User: What chemical problem does this site on the Acidobacteriota anti-anti-sigma factor pose?

Model: The site is largely helical and mixes methionines and branched hydrophobic residues with basic side chains. Covering such a surface means burying greasy groups without stranding charges away from water. Structures and outcomes here are all computed, not measured, with each effect resting on a model's assessment of the interface.

User: The target sequence is: MIEKQIADGVITLTVKQDVVATAGVQLKSELMAIIVDDYDQYILDFDQVNSIDSSGVGVLIAAQNDLGRRGNKLKVTNVSAPIHKMFRIMRLDKHFDIEPK

The starting minibinder, our current lead, is: GISNIKREGNILSGEADKEDGHATFKFITDEETGDYLIIANIEYKGKKYTFEDYYDAYEDEYYSENEEQMKKFTPDVWAIVFEIVQFIEEEENQ

Predicted starting complex, target first:
């Protein structure tokens, strides 16, 4: 489940559950439906996300690839320490912007 | 899944299989510094990819000499990397 907020050309998507298993499929669907529209900034808020699996990481990378074709960059905010460590080890901070809690 | 796990001194090694991908990996640690190196050689759909991540514990910095190729990894290749890194993290936290 994602809550969407649009203000001043910034779209913020708040992820309401862990990005694992079928939730990753739902996130992919909702992201693709939203990123077809143009915004100045795309924020994915991970404040309520405690876990992500390989499928979920793939979804984030695919979303960034789509945004990157238009010169945009995904920002993932409020990333928990365990998830942030995984992103750093994998060097995913070279793909999209990551802000820890 | 992860298989063929071996621990030889400061080296943890193994293999990963996921869908159309196969990888071998090594996790090499330096207990005196806290530094480590993760290397994975991945074969996916007839193409080869090398993931490399070096952690400098003194600087708390991550770097790689393979950044250019890694920027070209697809979501499926990154999923294989995730399985390997997650396994290593779980092993090191047990």

Compare E83Q/E89S with it: which is predicted to bind more tightly?

Model: The lead, by far. In the binder's second helix, E83 hydrogen-bonds to target S54, while E89 forms a salt bridge with target K85 and lies against M86 and I89. Neither replacement holds a lasting contact. Both acids may help anchor the helix, though their effects cannot be separated.

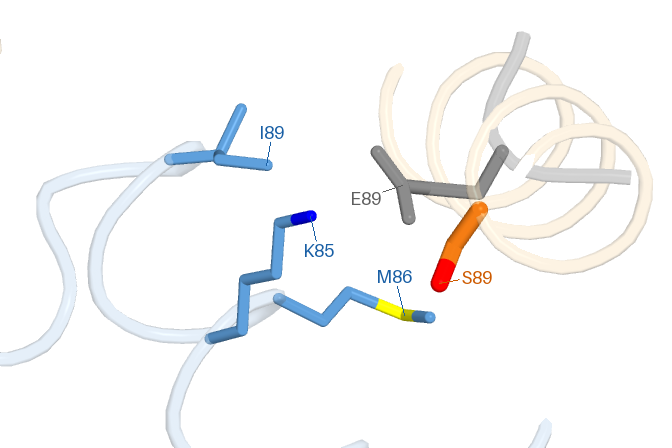
E89S with target K85, M86 and I89, using the close-up colours of gray for the old side chain, orange for the new and blue for the target. Throughout, dashed lines are the polar contacts of just the one model drawn; a bond that most other predictions lack is treated as absent in the text.

User: Would V81E/Q86E be expected to bind less well than the current lead?

Model: No, about as well. On that same helix, E81 rests against target M90 as valine does, perhaps through its methylene groups, and position 86 stays marginal. The salt bridge from binder D60 to target R88 is among the contacts lost, without evident net cost.

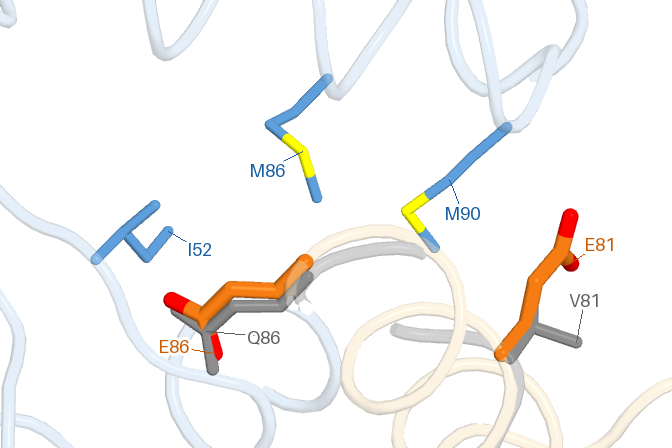
V81E and Q86E with target I52, M86 and M90.

User: How does Y63V/E89P alter predicted recognition?

Model: It worsens sharply. Binder position 63, on a strand, only grazes target R91 either way. P89 gives up the salt bridge to target K85 and the contacts with M86 and I89. Lacking an amide hydrogen, proline may also disrupt the helix.

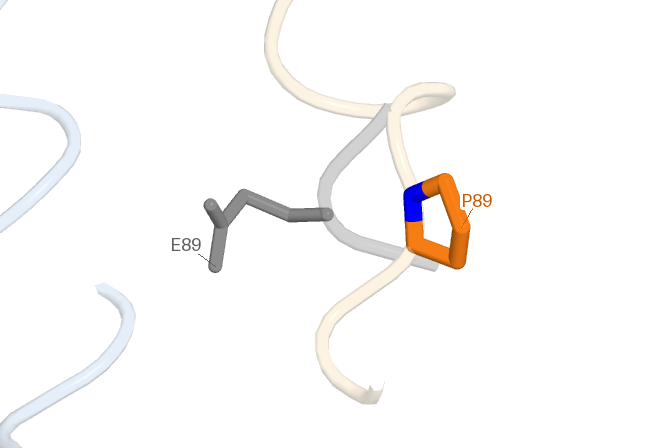
E89P, with the old binder overlaid on the new pose and no target residue near enough to draw.

User: Is D60G/F82L harmful or helpful?

Model: Very harmful, apparently: the model cannot place the binder reliably. In the lead, the strand residue D60 has a salt bridge and a backbone hydrogen bond with target R88. Binder F82 reaches from the second helix to target I52, D53, S54, V57, M86 and M90. Leucine may underfill that space, and glycine may loosen the strand.

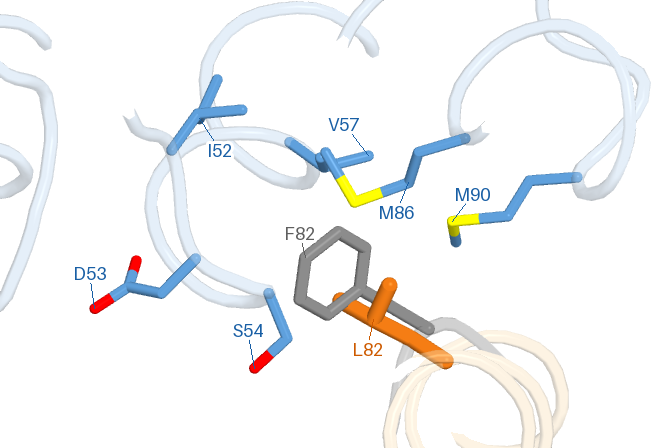
F82L with target I52, D53, S54, V57, M86 and M90.

User: Is W78L/E89Q predicted to improve on the current lead?

Model: No, it is a step backward. W78, in the binder's second helix, spans target I61, M90, L92 and H95 and hydrogen-bonds to the histidine. Leucine retains only M90. Binder Q89 lacks the charge to pair with target K85 and only skims its neighbours. Either loss could matter.

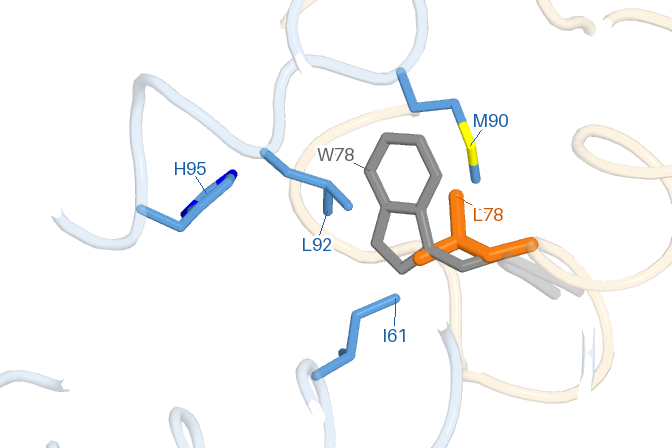
W78L with target I61, M90, L92 and H95.

User: Is D60Q/A79R expected to keep, gain or lose binding?

Model: It is likely to lose a great deal. Binder Q60 scarcely meets target R88, giving up the salt bridge and backbone hydrogen bond. On the second helix, R79 still touches target S54, but binder F51, Y62 and S64 lose contacts with target M90 or R91. Arginine's bulk may shift the fit.

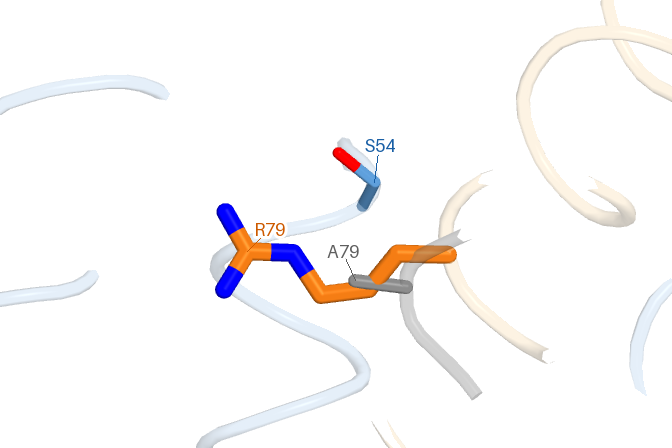
A79R with target S54.

User: Between K71T/W78V and the current lead, which binds more tightly in the model?

Model: The lead does. In the binder's first helix, T71 gains contact with target K94 and a backbone hydrogen bond to H95. But V78 reaches only target I61, abandoning M90, L92 and H95. As with leucine, a smaller side chain seems unable to cover what tryptophan covers.

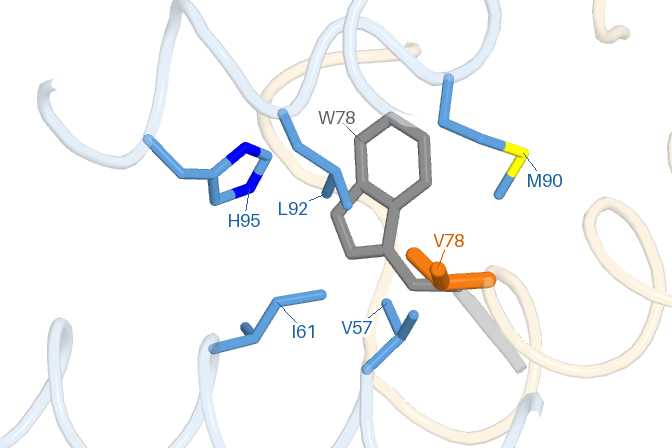
W78V with target V57, I61, M90, L92 and H95.

User: Would F51Y/P75I have weaker predicted binding?

Model: Yes, much weaker, with no dependable bound arrangement. In the lead, the strand residue F51 touches target M90, and P75 in the second helix sits against target G58 and A62. Those small residues allow close approach, so isoleucine may crowd them, though the added hydroxyl at 51 could contribute.

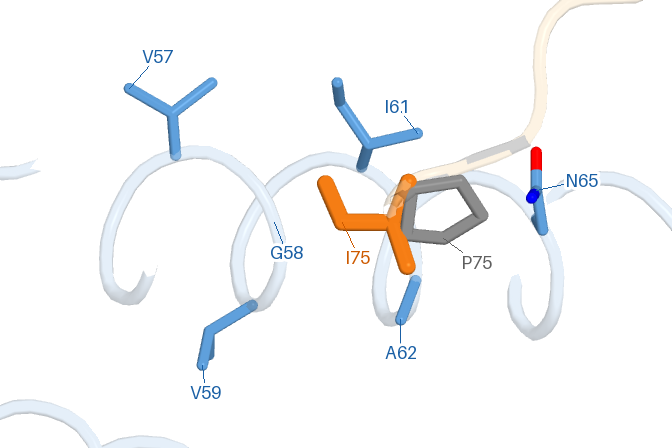
P75I, overlaid on the earlier design's pose, with target V57, G58, V59, I61, A62 and N65.

User: What does D60T/A79G do to modelled recognition?

Model: Recognition worsens. Binder T60 loses aspartate's bonds to target R88, and G79 lacks the methyl group that meets target S54. Glycine also tends to destabilise helices. Every candidate replacing D60 so far falls behind, but always with a second edit.

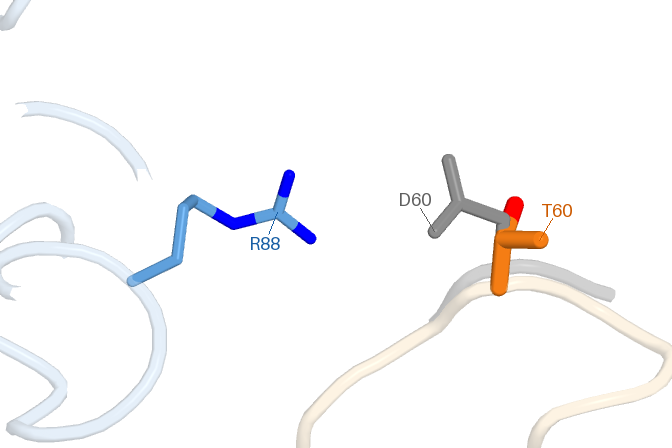
D60T with target R88.

User: Does D53S/K72N help or harm?

Model: It apparently helps greatly, and this candidate becomes the current lead. On a binder strand, D53 lies against target I89 and forms a salt bridge with R91. Serine instead hydrogen-bonds to the backbone of I89, where a small hydroxyl may fit better than a carboxylate. Binder position 72, in the first helix, has no persistent contact either way, though an indirect effect is possible. The gain comes despite binder W78 losing its hydrogen bond to target H95.

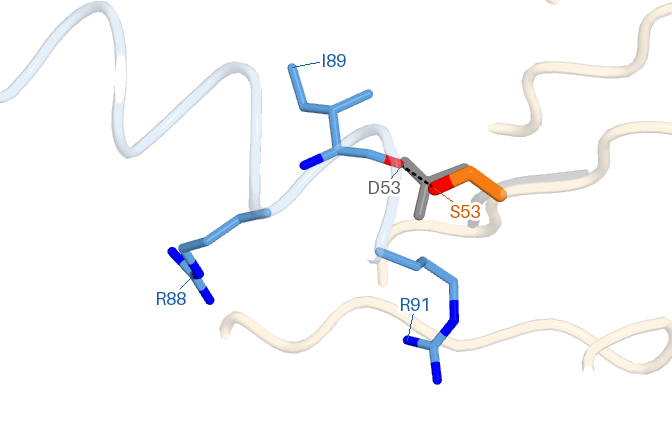
D53S with target R88, I89 and R91.

User: Is Y62R/E89M a predicted improvement on this new lead?

Model: No, a setback. On its strand, binder R62 preserves tyrosine's contacts with target R88, I89 and R91, but puts positive charge beside R88. Binder M89 still lies against target K85, M86 and I89, without the salt bridge. With so much packing retained, poorer charge matching is a plausible cause.

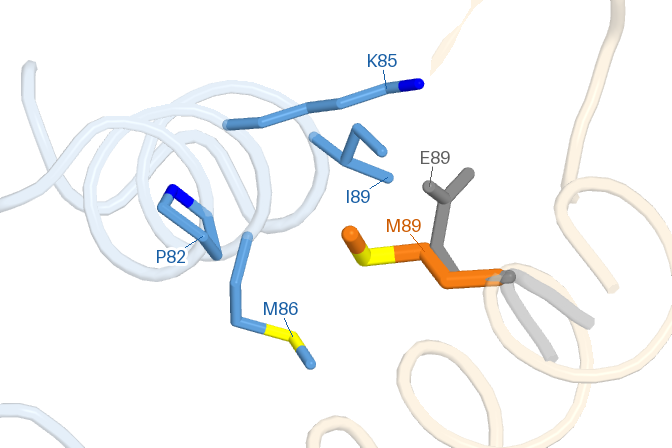
E89M with target P82, K85, M86 and I89.

User: Should E61Q/K71E keep, gain or lose predicted binding?

Model: It is likely to keep it. Binder position 61, on a strand, only brushes target R88 before and after, as position 71 does H95. Both are probably too peripheral for these charge changes to count. The lead stays.

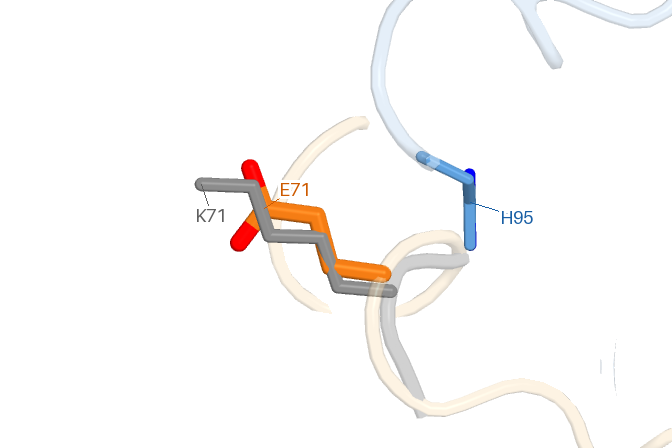
K71E with target H95.

User: Which is predicted to bind more tightly, I38D/S53F or the current lead?

Model: The lead, by a wide margin. Binder F53 touches target M90 and R91 but cannot make serine's hydrogen bond to the I89 backbone, and binder F51 and M70 lose their contacts. On another strand, D38 loses isoleucine's faint contact with target I89. Crowding at 53 or an ill-placed charge at 38 could be responsible.

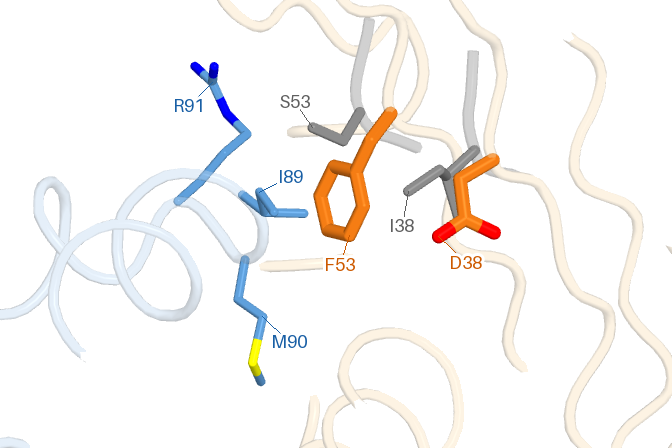
S53F and I38D with target I89, M90 and R91.

User: Would Y63E/A79D be expected to bind less well?

Model: Yes, less well. Binder position 63 remains at the fringe of target R91. D79 gains a hydrogen bond to target S54, yet binder P75 leaves target G58 and A62, and binder F82 leaves I52. The new bond may come at the expense of the helix's close fit.

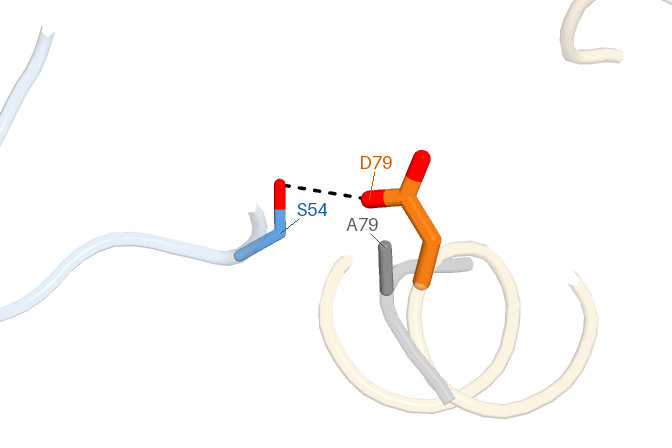
A79D with target S54.

User: How does F51Y/K71Y change recognition in the model?

Model: It deteriorates. Binder Y51 keeps target M90 and adds a hydrogen bond to the I89 backbone, while Y71 settles against target H95. Binder E89 loses contact with target M86, but overall the contacts do not explain the decline.

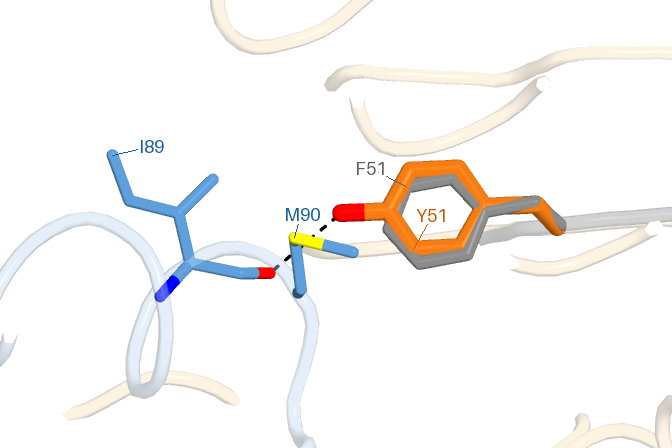
F51Y with target I89 and M90.

User: Is Y63E/M70E harmful or helpful?

Model: Helpful, by the prediction, and it becomes the current lead. In the binder's first helix, M70 simply rests against target R91. Glutamate keeps that contact and adds a salt bridge to R91 and a hydrogen bond to target H95, suiting this basic edge. Binder P75 also gains target I61. Since E63 remains marginal, M70E is the likelier contributor, but it is never tested alone.

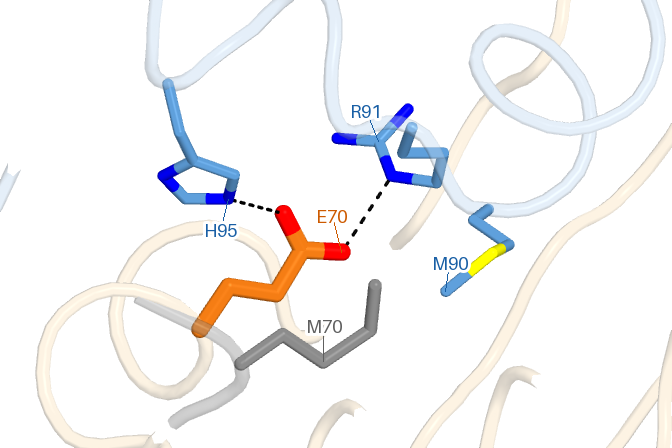
M70E with target M90, R91 and H95.

User: Which design is best overall?

Model: The one carrying D53S/K72N/Y63E/M70E. It has a confidently modelled interface and is predicted to bind far better than the start.

Its sequence is: GISNIKREGNILSGEADKEDGHATFKFITDEETGDYLIIANIEYKGKKYTFESYYDAYEDEYESENEEQEKNFTPDVWAIVFEIVQFIEEEENQ

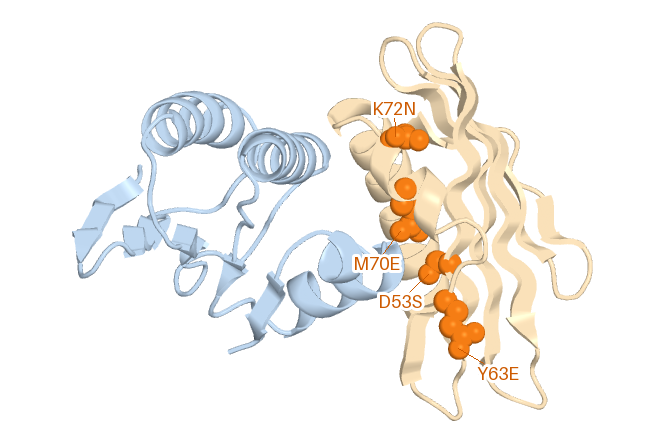
The final complex, with the target pale blue, the binder pale orange and the side chains that differ from the start as orange spheres.

User: What does this target want from a binder?

Model: The edits all come in pairs, so single-position preferences are inferences. The predictions favor large aromatics at binder positions 78 and 82 over the hydrophobic patch around target M90, supported by F51, V81 and V85. They favor compact P75 and A79 where the helix approaches target G58, A62 and S54, and a small hydroxyl at binder 53 for the backbone of target I89.

Around that core, they favor acids facing the target's basic residues: binder D60 at R88, E67 and E70 at R91, and E89 at K85. Binder E83 supplies a hydrogen bond to target S54, and Y62 lies against target R88 and I89. Binder positions 61, 71, 81 and 86 tolerate some change.

The predictions argue against shrinking the aromatics, adding bulk at 53, 75 or 79, removing the acid at 89, or bringing positive charge near target R88. An extra hydrogen bond alone does not guarantee better predicted binding.